# Redesigning an antibody against a biotin attachment protein

The starting design was an antibody Fv modelled against a biotin attachment protein from Burkholderiales.

Target sequence: MKSICAIVSGRVIQCLRLEGDQVQPGDEVLKIESMKMEIPVETEISGCIAKWLVKEGDDVQEGQVVAELS

Starting design: VH: EVQLVESGGGVVQPGRSLRLSCAASGFTFSDYYMHWVRQAPGKGPEWVAVIQWDGGITHSADSVKGRFTISRDNSFNTLYLQMNSLGPEDTAVYYCARDPEDNYSRLGGYGMGFWGQGTLVTVSS VL: QSVLTQPPSVSGAPGQRVTISCTGSSSKIGKDVRVHWYQQLPGRAPKLLIFDNNKRPSGVPDRFSGSKSGTSASLAITGLQTEDEAYYYCQSVDLSRQTVVFGGGTKVTVL

Every structure and binding verdict here came from calculation, with no experiment behind it. Numbering is sequential along each chain. Antibody residues are marked heavy or light, and the rest belong to the target.

The antibody sat around the target's Met35–Lys36 loop. Heavy Tyr33 lay against Lys36, heavy Asp99 formed a salt bridge with it, and CDR-H3 hydrogen-bonded to the loop's backbone. The light chain covered Met37, Ile39 and Pro40.

1. Heavy Glu101Asp and light Ser96Gly changed residues that only grazed Lys36 and Glu62, respectively. Predicted affinity was about the same, and the starting design remained the running best. Both replacements stayed just as peripheral, so there was probably little to gain or lose.

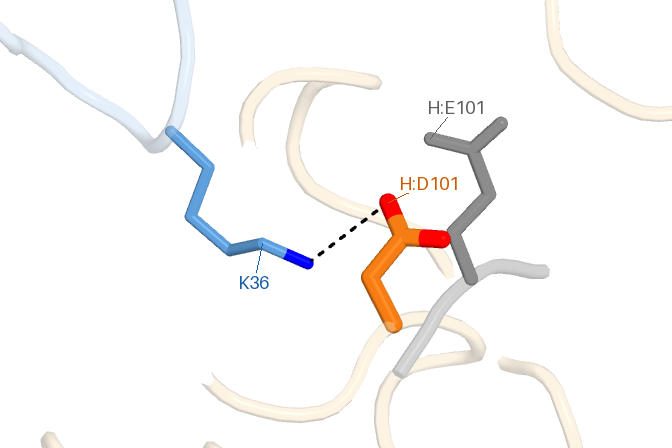
Heavy Glu101Asp beside Lys36, with the old side chain in gray, the new one in orange and the target in blue. In every panel, a dashed line is a polar contact in that particular model; the discussion ignores those that don't recur across predictions.

2. Heavy Glu101Thr revisited that position near Lys36, alongside heavy Tyr110Leu, where the tyrosine lay against Met35 and Lys36 and shared a backbone hydrogen bond with Met35. The modelled interaction got much stronger, making this the running best. Heavy Thr101 hydrogen-bonded to Lys36 through both backbone and side chain, while heavy Leu110 preserved the tyrosine's contacts. Heavy Tyr33 also bonded to Glu33, and heavy Trp53 reached Arg11. Closer engagement of Lys36 plausibly helped, though neither mutation was tested alone.

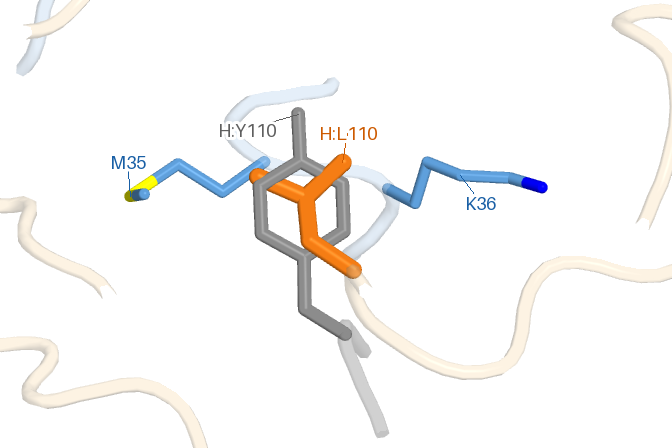
Heavy Tyr110Leu with target Met35 and Lys36.

3. Heavy Leu107Tyr and light Thr99Trp enlarged residues that brushed Lys36 and Met35, respectively. The calculation strongly disfavored the pair, and design 2 stood. Neither ring gained a substantial contact, and heavy Trp53 lost Arg11. The added bulk may have shifted the fit.

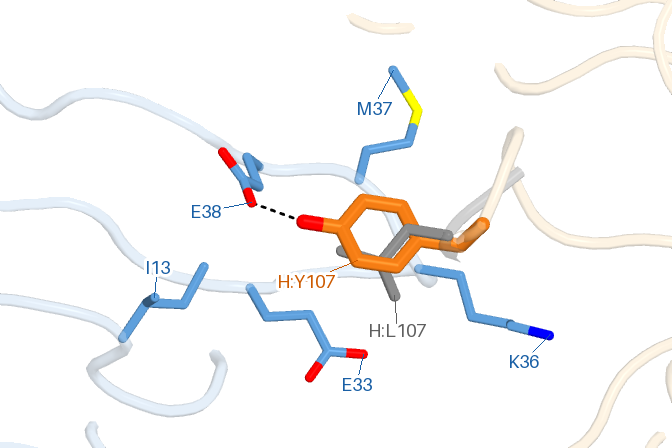
Heavy Leu107Tyr near target Lys36, Met37 and Glu38.

4. Heavy Gln52Tyr replaced a hydrogen-bond partner of Arg11, and light Val33Tyr replaced a residue skimming Met37. Predicted affinity was higher, and both mutations joined the running best. Heavy Tyr52 rested against Glu33 and hydrogen-bonded to it and to the Met35 backbone, while light Tyr33 settled onto Met37. An unfavorable approach between heavy Asp54 and Asp59 also disappeared. Tyrosine offers both a broad ring and a hydroxyl, which may suit this mixed polar and greasy surface.

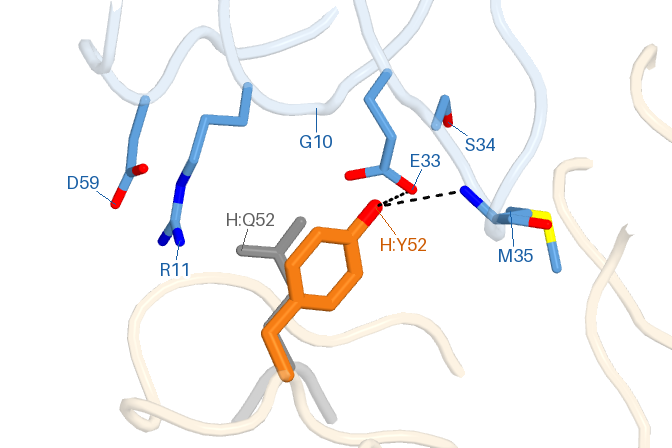
Heavy Gln52Tyr among target Arg11, Glu33 and Met35.

5. Heavy Ile57Tyr altered a residue covering Gly10 and Asp59, and heavy Thr101Ser trimmed the threonine bonded to Lys36. By the model, this design was far less likely to bind, so design 4 stayed. Heavy Ser101 kept both hydrogen bonds, and heavy Tyr57 added contacts with Ser9 and the Val60 backbone. However, heavy Tyr52 lost its Met35 bond, heavy His59 left Ser9, and heavy Leu107 left Glu38. The ring may have been accommodated at its neighbors' expense.

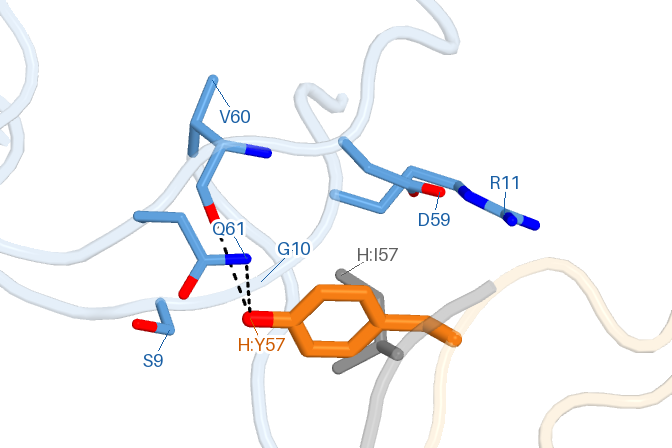
Heavy Ile57Tyr beside target Ser9, Gly10, Asp59 and Val60.

6. Light Asp32Phe and light Tyr33Leu changed adjacent residues, the first at the fringe of Met37 and the second resting on it. Together they were predicted to diminish binding sharply and were dropped. Light Phe32 found Ile39, but light Leu33 had no lasting contact, and light Gln98 slipped off Val8. The new hydrophobic contact apparently could not offset the losses.

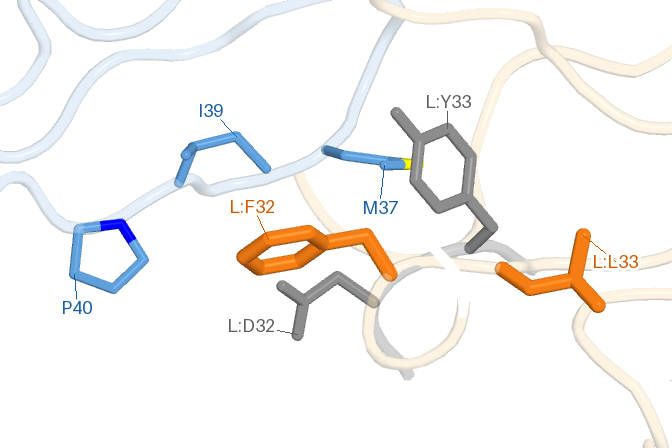
Light Asp32Phe and Tyr33Leu near target Met37, Ile39 and Pro40, with the old binder overlaid on the new pose.

7. Heavy Ile57Gly, heavy Thr101Glu, light Tyr33Phe and light Val100Leu came together. The old residues respectively covered Gly10 and Asp59, bonded to Lys36, lay on Met37 and grazed Met35. Predicted affinity was much lower, leaving design 4 in place. Light Leu100 gained Met35, but the other three positions largely let go, and heavy Tyr33 and Tyr52 each lost a hydrogen bond. Several supports vanished at once, so no single mutation could be blamed.

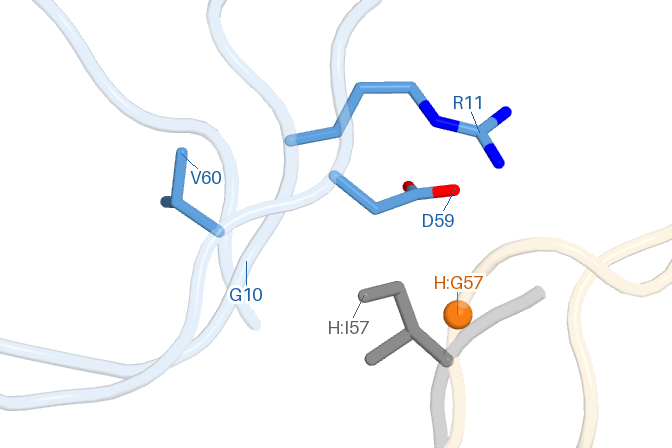
Heavy Ile57Gly near target Gly10, Arg11 and Asp59.

8. Heavy Tyr52Gln and Thr101Asp replaced the hydrogen-bond partners of Glu33, Met35 and Lys36. With them came heavy Leu110Phe, at a residue against Met35 and Lys36, and light Tyr33Ala, over Met37. The modelled interaction became far weaker, and none was kept. Heavy Phe110 and light Ala33 maintained their contacts, whereas heavy Gln52 merely brushed Arg11 and heavy Asp101 disengaged. The lost hydrogen bonds were a likely cost; a negative charge at heavy 101 did not secure the lysine.

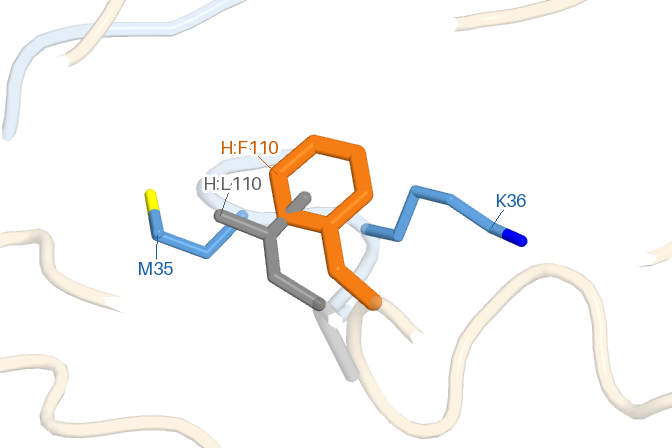
Heavy Leu110Phe with target Met35 and Lys36.

9. Heavy Tyr52Glu exchanged the ring bonded to Glu33 and Met35 for an acid, while light Tyr33Ile changed the residue over Met37. This combination was heavily disfavored by the calculation and discarded. Heavy Glu52 formed a salt bridge with Arg11 but sat close to Glu33 and Asp59, so repulsion probably outweighed the attraction. Light Ile33 still met Met37, although light Val93 and Leu95 lost Met37 and Ile39, respectively.

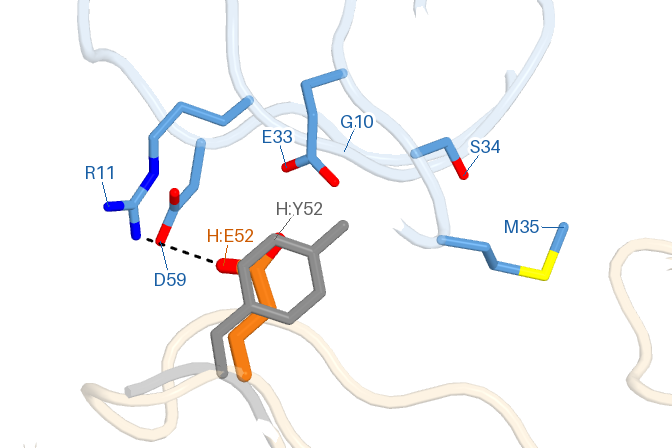
Heavy Tyr52Glu among target Arg11, Glu33 and Asp59.

10. Heavy Thr101Ile replaced the threonine bonded to Lys36. Light Gln98Arg replaced a glutamine that touched Val8 and hydrogen-bonded to Glu62 and the Ser9 backbone. Predicted affinity was lower, and design 4 remained the running best. Heavy Ile101, lacking a hydroxyl, made no consistent contact. Light Arg98 paired with Glu62 but gave up Val8 and Ser9. One salt bridge seemed poor compensation for those interactions.

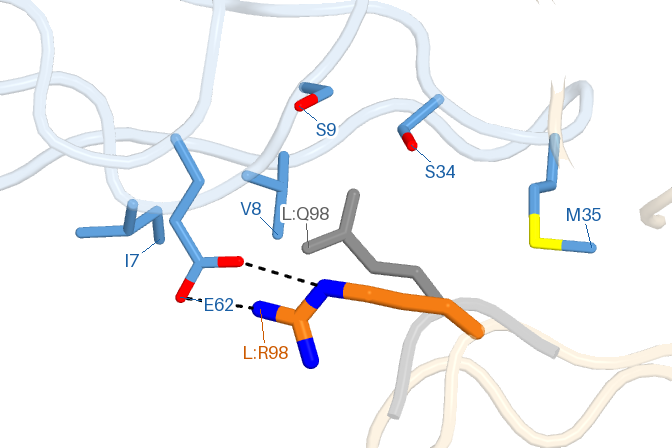
Light Gln98Arg near target Val8, Ser9 and Glu62.

11. Heavy Asp54Tyr removed a salt bridge to Arg11, and heavy Ile57Met changed the residue over Gly10 and Asp59. Heavy Ser105Lys, away from the target, and light Thr99Ser, at the edge of Met35, accompanied them. The set was predicted to boost binding and became the running best. Heavy Tyr54 lay across Arg11 and Asp59, hydrogen-bonding to the latter, while flexible heavy Met57 extended its coverage to Ser9. Heavy Trp47 also met Met35. The other two mutations added no contacts of their own, suggesting that the gain came from CDR-H2.

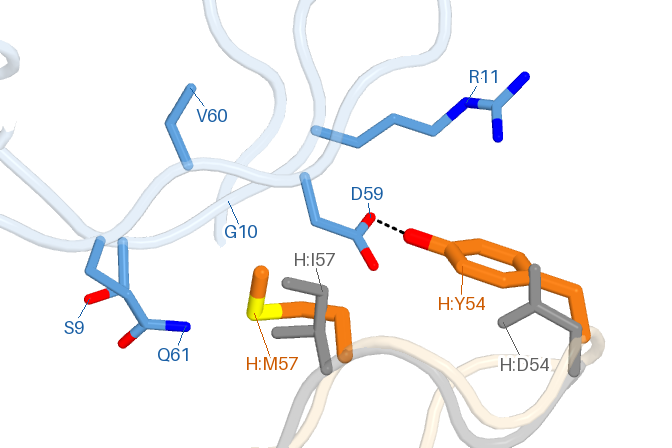
Heavy Ile57Met and Asp54Tyr with target Ser9, Gly10, Arg11 and Asp59.

12. Heavy Tyr33Phe and heavy Asp99Ser altered two residues flanking Lys36, the tyrosine also bonded to Glu33 and the aspartate salt-bridged to the lysine. The model rated binding much less likely, so design 11 stood. Heavy Phe33 still touched Lys36 but had no hydroxyl for Glu33, and heavy Ser99 lost contact. Hydrogen bonds from heavy Thr101, Gly109 and Leu110 went too, suggesting that the original pair helped seat the target loop.

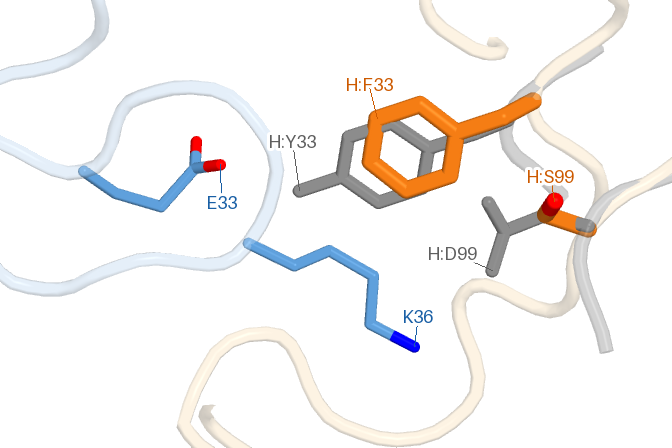
Heavy Tyr33Phe and Asp99Ser beside target Glu33 and Lys36.

13. Heavy Trp53Glu replaced a ring lying on Arg11, and heavy Leu110Thr changed the residue against Met35 and Lys36. Predicted affinity hardly moved, and design 11 was retained. Heavy Glu53 traded packing for a salt bridge with Arg11, perhaps an even exchange. Heavy Thr110 kept the leucine's contacts, including the backbone hydrogen bond, which needs no particular side chain.

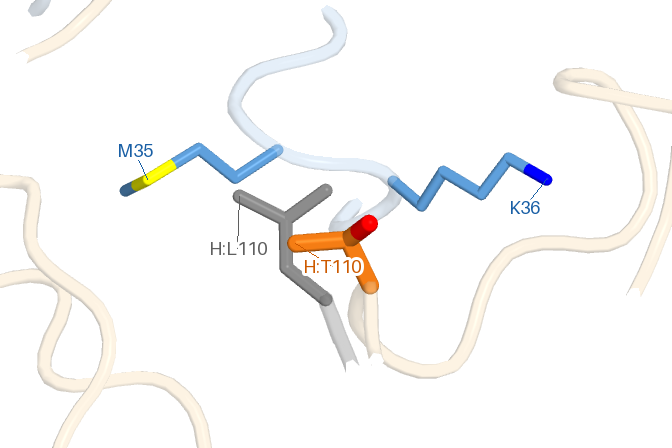
Heavy Leu110Thr with target Met35 and Lys36.

14. Heavy Met57Thr shortened the residue spanning Ser9, Gly10 and Asp59, while light Ser99Ile enlarged one skirting Met35. The modelled interaction weakened greatly, and both were dropped. Heavy Thr57 lost Ser9 but hydrogen-bonded to Asp59 and the Gly10 backbone; light Ile99 remained marginal. These contacts did not readily explain so large a fall.

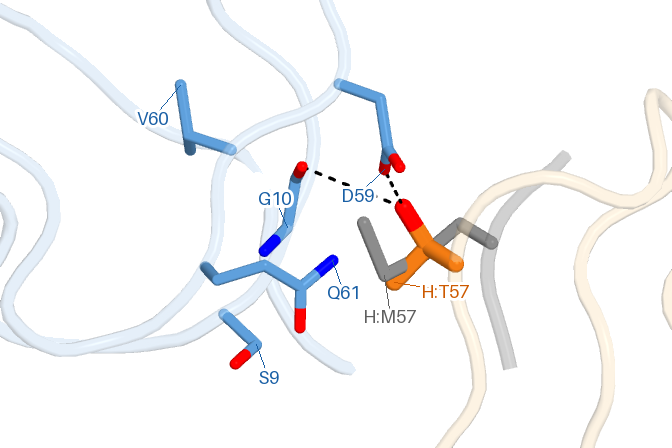
Heavy Met57Thr near target Ser9, Gly10 and Asp59.

15. Heavy Tyr33Lys changed the partner of Glu33 and Lys36, heavy Leu107Val shortened a residue along Lys36, Met37 and Glu38, and heavy Leu110Val shortened one against Met35 and Lys36. Light Ser99Arg added charge at the margin of Met35. The calculation strongly disfavored the result, which was discarded. The antibody could not be placed reliably, so its contacts were unknown. Positive charge beside Lys36 was one possible cause.

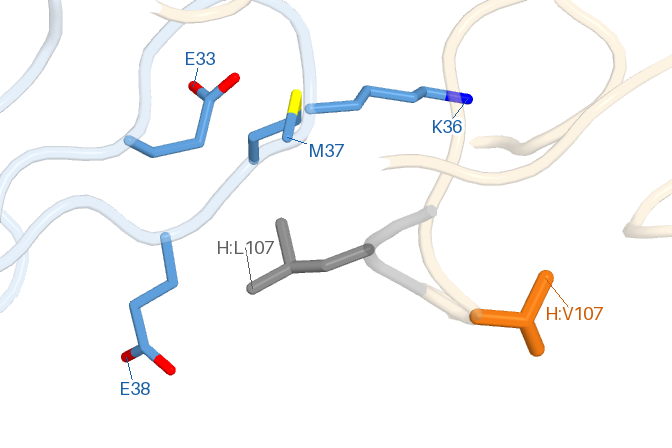
Heavy Leu107Val near target Lys36, Met37 and Glu38, with the variant overlaid on the earlier design's pose.

Design 11 was the overall best, with a confidently modelled interface and much higher predicted affinity than the start. It carried heavy Gln52Tyr, Asp54Tyr, Ile57Met, Glu101Thr, Ser105Lys and Tyr110Leu, plus light Val33Tyr and Thr99Ser.

Final design: VH: EVQLVESGGGVVQPGRSLRLSCAASGFTFSDYYMHWVRQAPGKGPEWVAVIYWYGGMTHSADSVKGRFTISRDNSFNTLYLQMNSLGPEDTAVYYCARDPTDNYKRLGGLGMGFWGQGTLVTVSS VL: QSVLTQPPSVSGAPGQRVTISCTGSSSKIGKDYRVHWYQQLPGRAPKLLIFDNNKRPSGVPDRFSGSKSGTSASLAITGLQTEDEAYYYCQSVDLSRQSVVFGGGTKVTVL

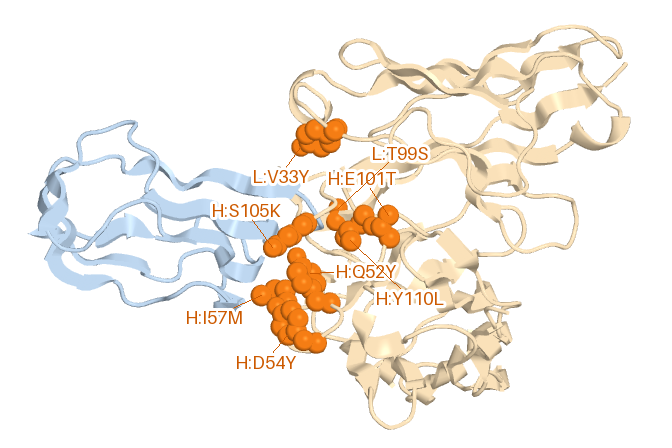
The final complex, with the target in pale blue, the binder in pale orange and mutated side chains as orange spheres.

Because mutations always came in groups, individual preferences remain inferences. The predictions favor enclosing Lys36 with an acid at heavy 99, threonine at heavy 101 and backbone hydrogen bonds from CDR-H3, with tyrosines at heavy 33 and 52 bonding to Glu33. They also favor tyrosine at heavy 54 across Arg11 and Asp59, methionine at heavy 57 over Ser9 and Gly10, leucine at heavy 107 and tyrosine at light 33 against Met37, and glutamine at light 98 near Glu62. Heavy 110 appeared more tolerant, accepting leucine or threonine.

The predictions argue against an acid at heavy 52, bulky additions at heavy 107 or light 99, and stripping the polar groups around Glu33 and Lys36. A new salt bridge or hydrogen bond did not guarantee better modelled binding; the favored designs added contacts while keeping the Met35–Lys36 loop enclosed.